Biochemist: The target is a WGR domain-containing protein from a Candidatus Woesearchaeota archaeon, possibly just one domain of it.

Target sequence: MPLPSASPPHNLLPFVIFTYSIENLSKTDKVRFYYAIKGRDGKSGIVKEWNIQQLGRAVLLVPESHEHDVRAFLEHWKSAFESRRVWTVGQ

Starting nanobody, numbered sequentially: DVQLQASGGGSVQAGGSLRLSCVASQNIDSFFSVGWYRQVPGSQRERVALIINDRTEYAGSVEGRFTISRDNAKNSIYLQMNNLKPEDSAVYYCRAITDEFYWGQGTQVTVSS

This is the structural model for those sequences.
Amino acid sequence: MPLPSASPPHNLLPFVIFTYSIENLSKTDKVRFYYAIKGRDGKSGIVKEWNIQQLGRAVLLVPESHEHDVRAFLEHWKSAFESRRVWTVGQ
Amino acid sequence: DVQLQASGGGSVQAGGSLRLSCVASQNIDSFFSVGWYRQVPGSQRERVALIINDRTEYAGSVEGRFTISRDNAKNSIYLQMNNLKPEDSAVYYCRAITDEFYWGQGTQVTVSS
């Protein structure tokens, strides 16, 4: 299995991946949570506000500058979550 | 639909104070994030002050001079701006987030040298 042996390229930017669960929320609160994430149109909410990319179901790629915002959001909703720092090419 | 109305902008001399108010059309107890942003022409909106999960945050350029607060009984969000500087001149917007995010109309703040 090849191992990355070099430091990240100089144009990599820090992001945080959040994975979360909302199984503990009521059906009503799950709907409210989804709207808070993407808005009713799927193109607004915190995803647009904090320049978040959804990498998959319940997986968010968050710029490091908004890590605190997303962590507080998930804590407010009492969502179980994990996070890990990654580096990726910037815009 | 939540409507936010911002007011309290105006013209002041450098060193002066202004207090911005933002009144929501409904109860704000459930808003997990409320805040103030500002924008000068040609730039992106800049976050100025935020209350999130009962914590407050400020942009470094305003820390110690501005104070955000909320009064849930009056459905209102405030920004007390002290020791104003010309670089604080901007259109100020309030914002609130629940299951969607809401923006108020802007209120102009102009600080003269």

Structural biologist: All the structures and binding outcomes here are computed, not measured.

Biochemist: The first round is F32N, in the binder's CDR1. The starting design, our parent for now, has no reliable pose, so Phe32 has no known partners. True or false: the variant outperforms it.

Structural biologist: False, it is predicted to underperform. Its placement is also uncertain, so contacts can't say why.

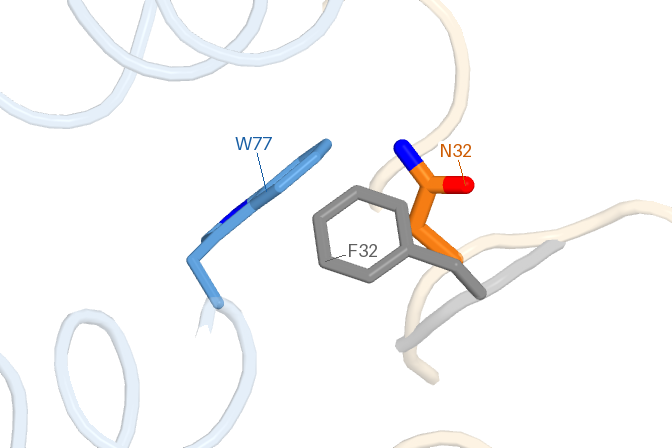
F32N near target Trp77, with the old side chain gray, the new one orange and the target's residues blue. Dashes in these pictures mark polar contacts in a single prediction; the text counts only contacts that most of the models share.

Biochemist: Val34, also in CDR1, has no established contacts either. Relative to the parent, is V34L tighter or looser?

Structural biologist: Neither; predicted affinity is about the same. Leu34 makes no consistent contact with the target, and the parent stays.

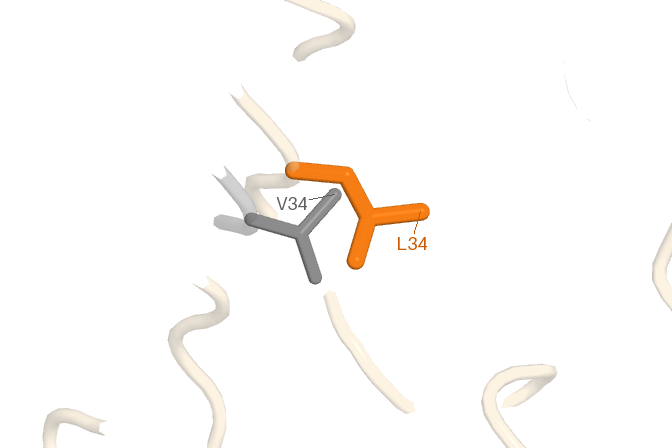
V34L, with no target residue close enough to draw.

Biochemist: Suppose we introduce D99G in CDR3, where the aspartate's partners are unknown. What happens to binding?

Structural biologist: Predicted binding decreases. Glycine removes a charged, hydrogen-bonding side chain, but without a dependable pose I can't tie the loss to that.

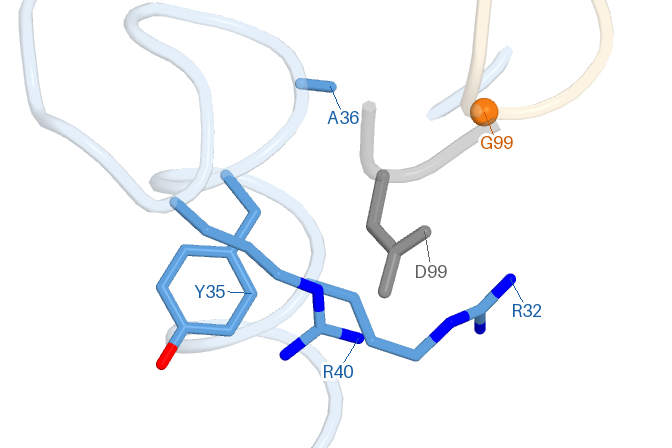
D99G with target Arg32, Tyr35, Ala36 and Arg40.

Biochemist: Tell me whether N53M affects binding. Asn53 is in CDR2, again with no assignable contacts.

Structural biologist: It seems to: modelled binding weakens. The nanobody still finds no convincing position, so the cause is unclear.

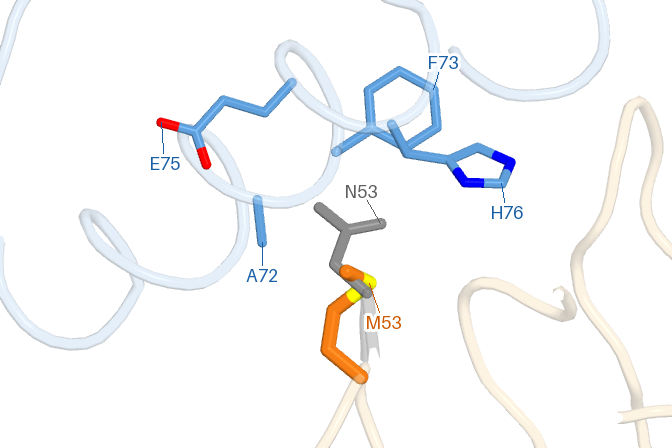
N53M with target Ala72, Phe73, Glu75 and His76.

Biochemist: If T98Y goes into CDR3, replacing a threonine with no known partner, is the complex more or less stable?

Structural biologist: Less stable, by prediction. The pose remains unresolved with the large aromatic ring, and we keep the starting design.

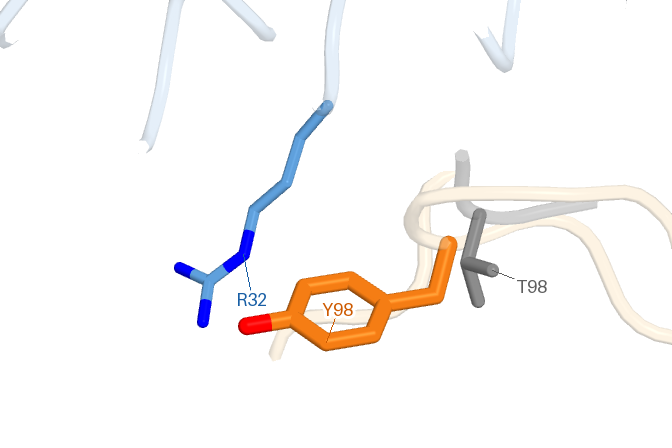
T98Y with target Arg32.

Biochemist: T98G replaces that same unplaced threonine. True or false: this variant outperforms the parent.

Structural biologist: True, it is predicted to do far better, and it becomes the parent. There is now a credible pose, in which Gly98 only grazes target His76. Since tyrosine does worse than threonine and glycine much better, I infer that the loop needs room or backbone freedom here.

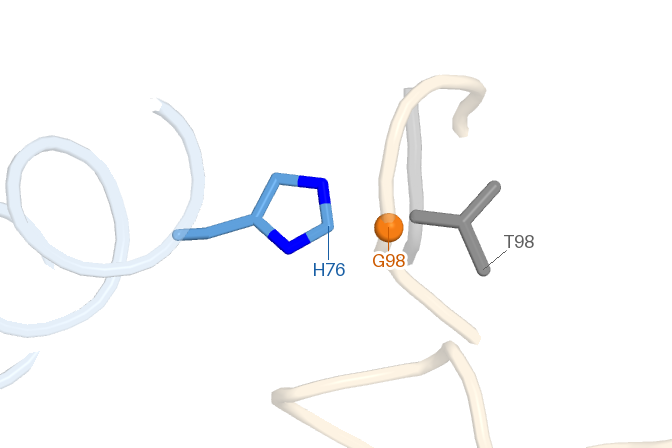
T98G with target His76.

Biochemist: In this parent, binder Phe32 rests against target Ala72, Phe73 and His76. Is F32A tighter or looser?

Structural biologist: Far looser in the prediction, and the pose becomes unreliable. A methyl group probably can't cover the helical surface that the ring does, which would also fit the earlier result with asparagine.

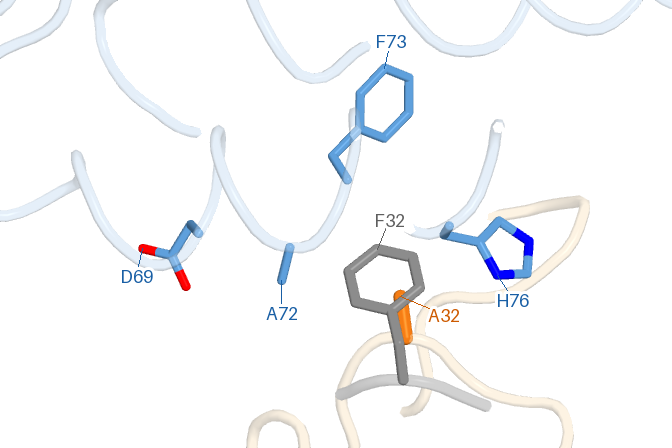
F32A with target Asp69, Ala72, Phe73 and His76.

Biochemist: Arg95, in the binder's CDR3, forms a salt bridge with target Glu49. What happens with R95Y?

Structural biologist: Computed binding decreases. Tyr95 has no lasting target contact. Elsewhere, binder Glu57 gains packing on target His68, Ile97 packs against target Trp50, and Glu100 pairs with target Arg40, but these apparently don't make up for the lost bridge.

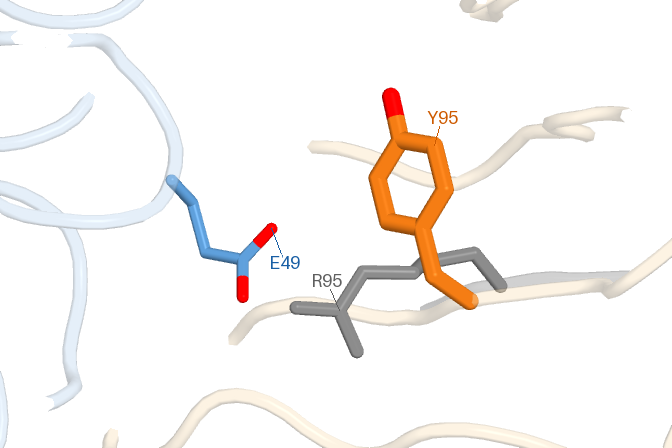
R95Y with target Glu49.

Biochemist: Binder Ser33, in CDR1, has no regular contact with the target. Tell me whether S33L affects binding.

Structural biologist: It seems to: predicted binding improves, and the mutation carries forward. Leu33 brushes target Trp50 and Asp69, and the binder's framework Arg47 gains packing on target His66. However, binder Ile52 loses its packing on Asp69, while binder Glu57 gives up a hydrogen bond to target His68 and approaches the like-charged Asp69. Leucine may fill space at the edge of the interface, though these mixed changes don't settle the reason.

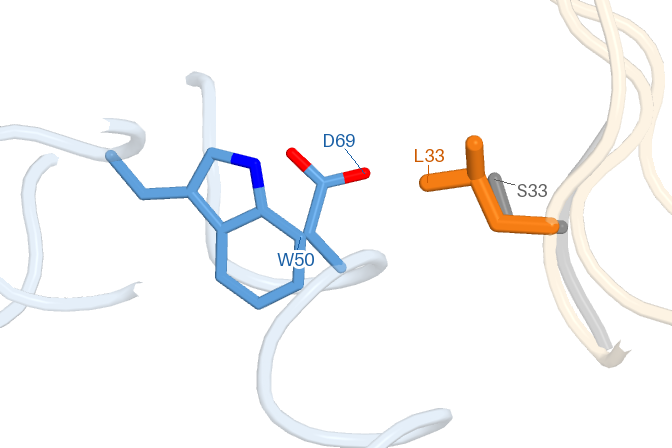
S33L with target Trp50 and Asp69.

Biochemist: Ile52, in CDR2, now lightly touches target His68, Asp69 and Ala72. Does I52L make the complex more or less stable?

Structural biologist: Less stable, as modelled. Leu52 does pack against Asp69 and Ala72, and binder Glu57 regains its hydrogen bond to His68. But binder Arg47 loses its packing on target His66, and Asp99 its backbone hydrogen bond to target His76. The different branching may shift the whole nanobody, so a local gain has a cost farther away.

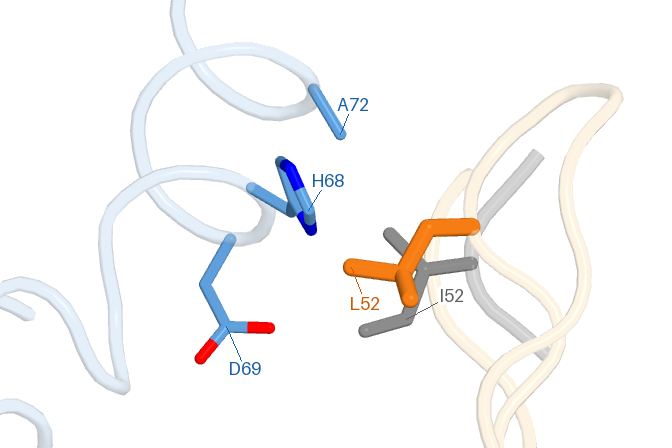
I52L with target His68, Asp69 and Ala72.

Biochemist: Binder Asp99 makes hydrogen bonds to target His76, including a backbone one, and lies against target Trp77. True or false: D99L outperforms the parent.

Structural biologist: False, it is predicted to underperform badly, with no trustworthy pose. Leucine is similar in size, but its side chain can't hydrogen-bond. Neither it nor glycine offers a polar group, which this site appears to need.

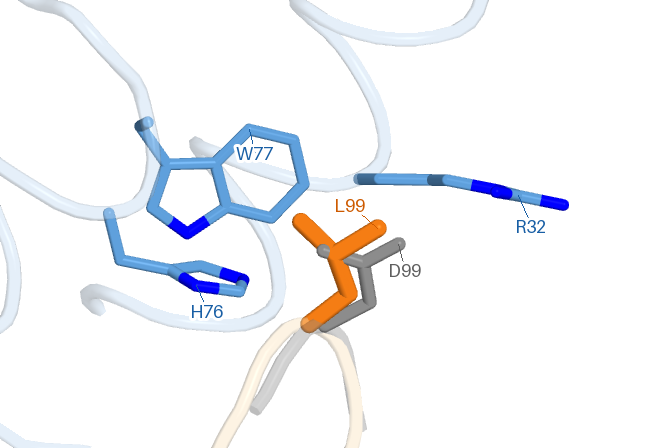
D99L with target Arg32, His76 and Trp77.

Biochemist: Ser30, in CDR1, just reaches target His76. Is S30T tighter or looser?

Structural biologist: Neither; computed affinity roughly matches the parent's. Thr30 has the same glancing contact, so the extra methyl seems to add little. Serine stays.

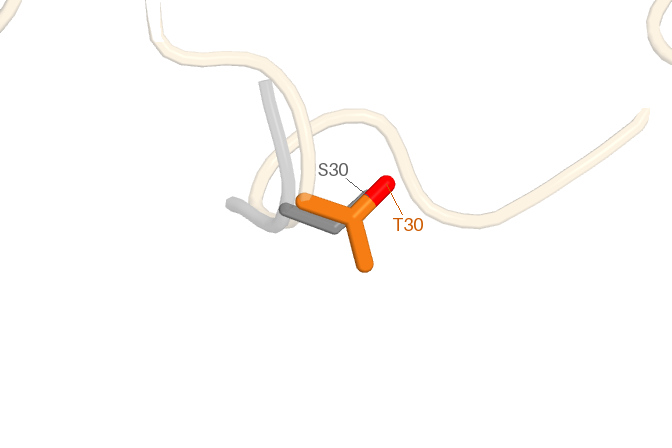
S30T, with no target residue close enough to draw.

Biochemist: Suppose we introduce R95E, at the binder arginine that pairs with target Glu49. What happens?

Structural biologist: Predicted binding decreases sharply, and no dependable pose survives. Glutamate would put a negative charge opposite Glu49, turning attraction into repulsion. With the tyrosine result, that suggests the positive charge matters.

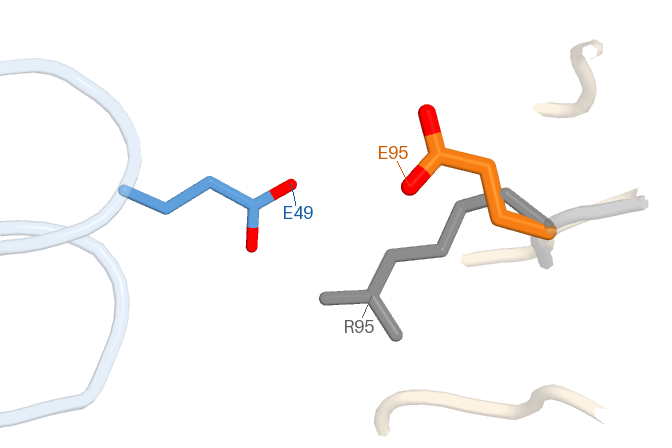
R95E with target Glu49.

Biochemist: Arg55, in CDR2, packs against target His68. Tell me whether R55Y affects binding.

Structural biologist: It seems to: modelled binding improves, making this the new parent. Tyr55 also lies against His68, and binder Ile52 recovers its packing on target Asp69. A flat, rigid ring plausibly suits the histidine better than a flexible, charged chain does.

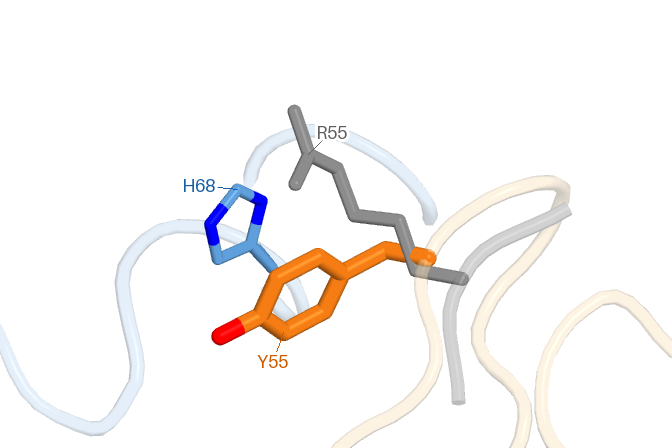
R55Y with target His68.

Biochemist: Ile97, in CDR3, only skims target Trp50. With I97L, is the complex more or less stable?

Structural biologist: Much less stable in the prediction, and the pose is no longer secure. So faint a contact doesn't explain that. Isoleucine's branch near the backbone may help shape CDR3, but that is an inference.

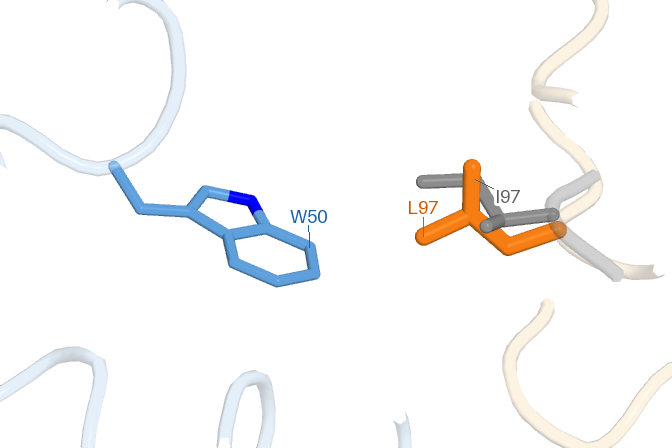
I97L with target Trp50.

Biochemist: Binder Asp99 keeps its hydrogen bonds to target His76, and in this parent it packs against and forms a salt bridge with the target's Arg32. True or false: D99N outperforms the parent.

Structural biologist: False, the two are predicted to roughly tie, so aspartate stays. Asn99 loses the Arg32 contacts, keeps both kinds of hydrogen bond to His76 and packs against target Trp77. Set beside glycine and leucine, this suggests hydrogen bonding matters more here than charge.

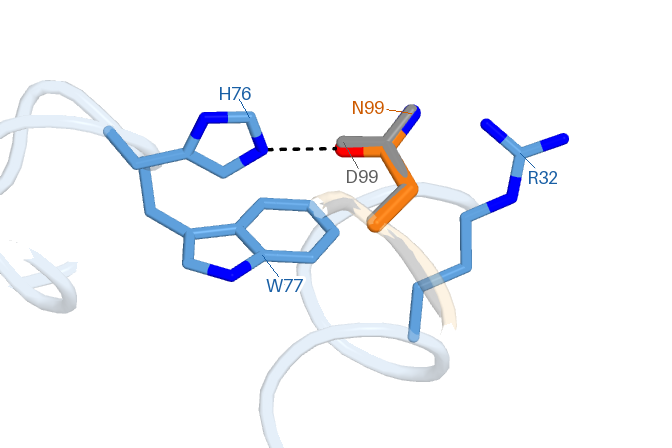
D99N with target Arg32, His76 and Trp77.

Biochemist: Binder Phe32 now sits against target Trp50, Ala72, Phe73 and His76. Is F32L tighter or looser?

Structural biologist: Far looser, by prediction, with no convincing pose. Leucine is hydrophobic too, so that property alone seems insufficient. Asparagine, alanine and leucine all lack the broad ring that probably fits this largely aromatic patch.

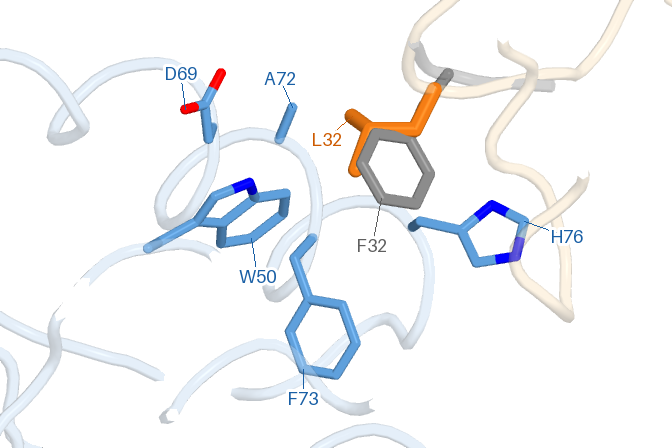
F32L with target Trp50, Asp69, Ala72, Phe73 and His76.

Biochemist: Suppose we introduce S30T on the current parent, where Ser30 still grazes target His76. What happens?

Structural biologist: Predicted binding stays about where it is. Thr30 again makes only marginal contact with His76, as you might expect at the rim of the interface, and the parent is unchanged.

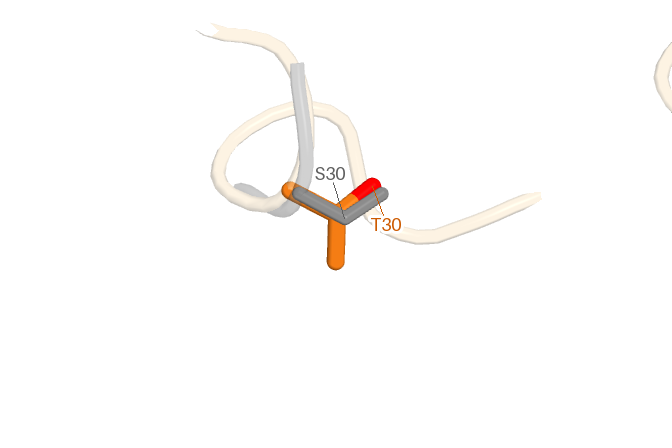
S30T, with no target residue near enough to be shown.

Biochemist: Which design is best overall?

Structural biologist: The one carrying T98G, S33L and R55Y. It is predicted to bind far better than the starting design, and its interface is modelled with confidence.

Final sequence: DVQLQASGGGSVQAGGSLRLSCVASQNIDSFFLVGWYRQVPGSQRERVALIINDYTEYAGSVEGRFTISRDNAKNSIYLQMNNLKPEDSAVYYCRAIGDEFYWGQGTQVTVSS

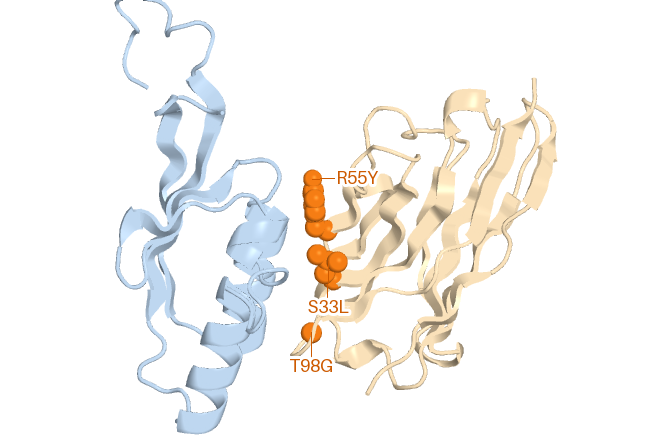
The whole final complex, with the target pale blue, the binder pale orange and the side chains that differ from the start as orange spheres.

Biochemist: So what does this target want from a binder?

Structural biologist: The predictions favor a binder that covers a mostly helical surface with rings and a few well-placed polar groups. They favor phenylalanine at binder position 32, against target Trp50, Ala72, Phe73 and His76; a positive side chain at 95, opposite target Glu49; and a hydrogen-bonding aspartate or asparagine at 99, beside target His76. Glycine at 98 brings the largest predicted gain, probably by letting CDR3 settle. Leucine at 33 helps, as does tyrosine at 55 against target His68.

In the final model, binder Arg47 also hydrogen-bonds to target His66 and forms a salt bridge with Asp69, binder Phe101 packs against target Ala36 and Ile46, and binder Glu57 remains near the like-charged Asp69. None of those three binder positions is tested by mutation.

The predictions argue against shrinking the ring at 32, removing or reversing the charge at 95, adding bulk at 98 and losing the polar group at 99. They also favor keeping isoleucine at 52 and 97, where even a swap to leucine weakens modelled binding.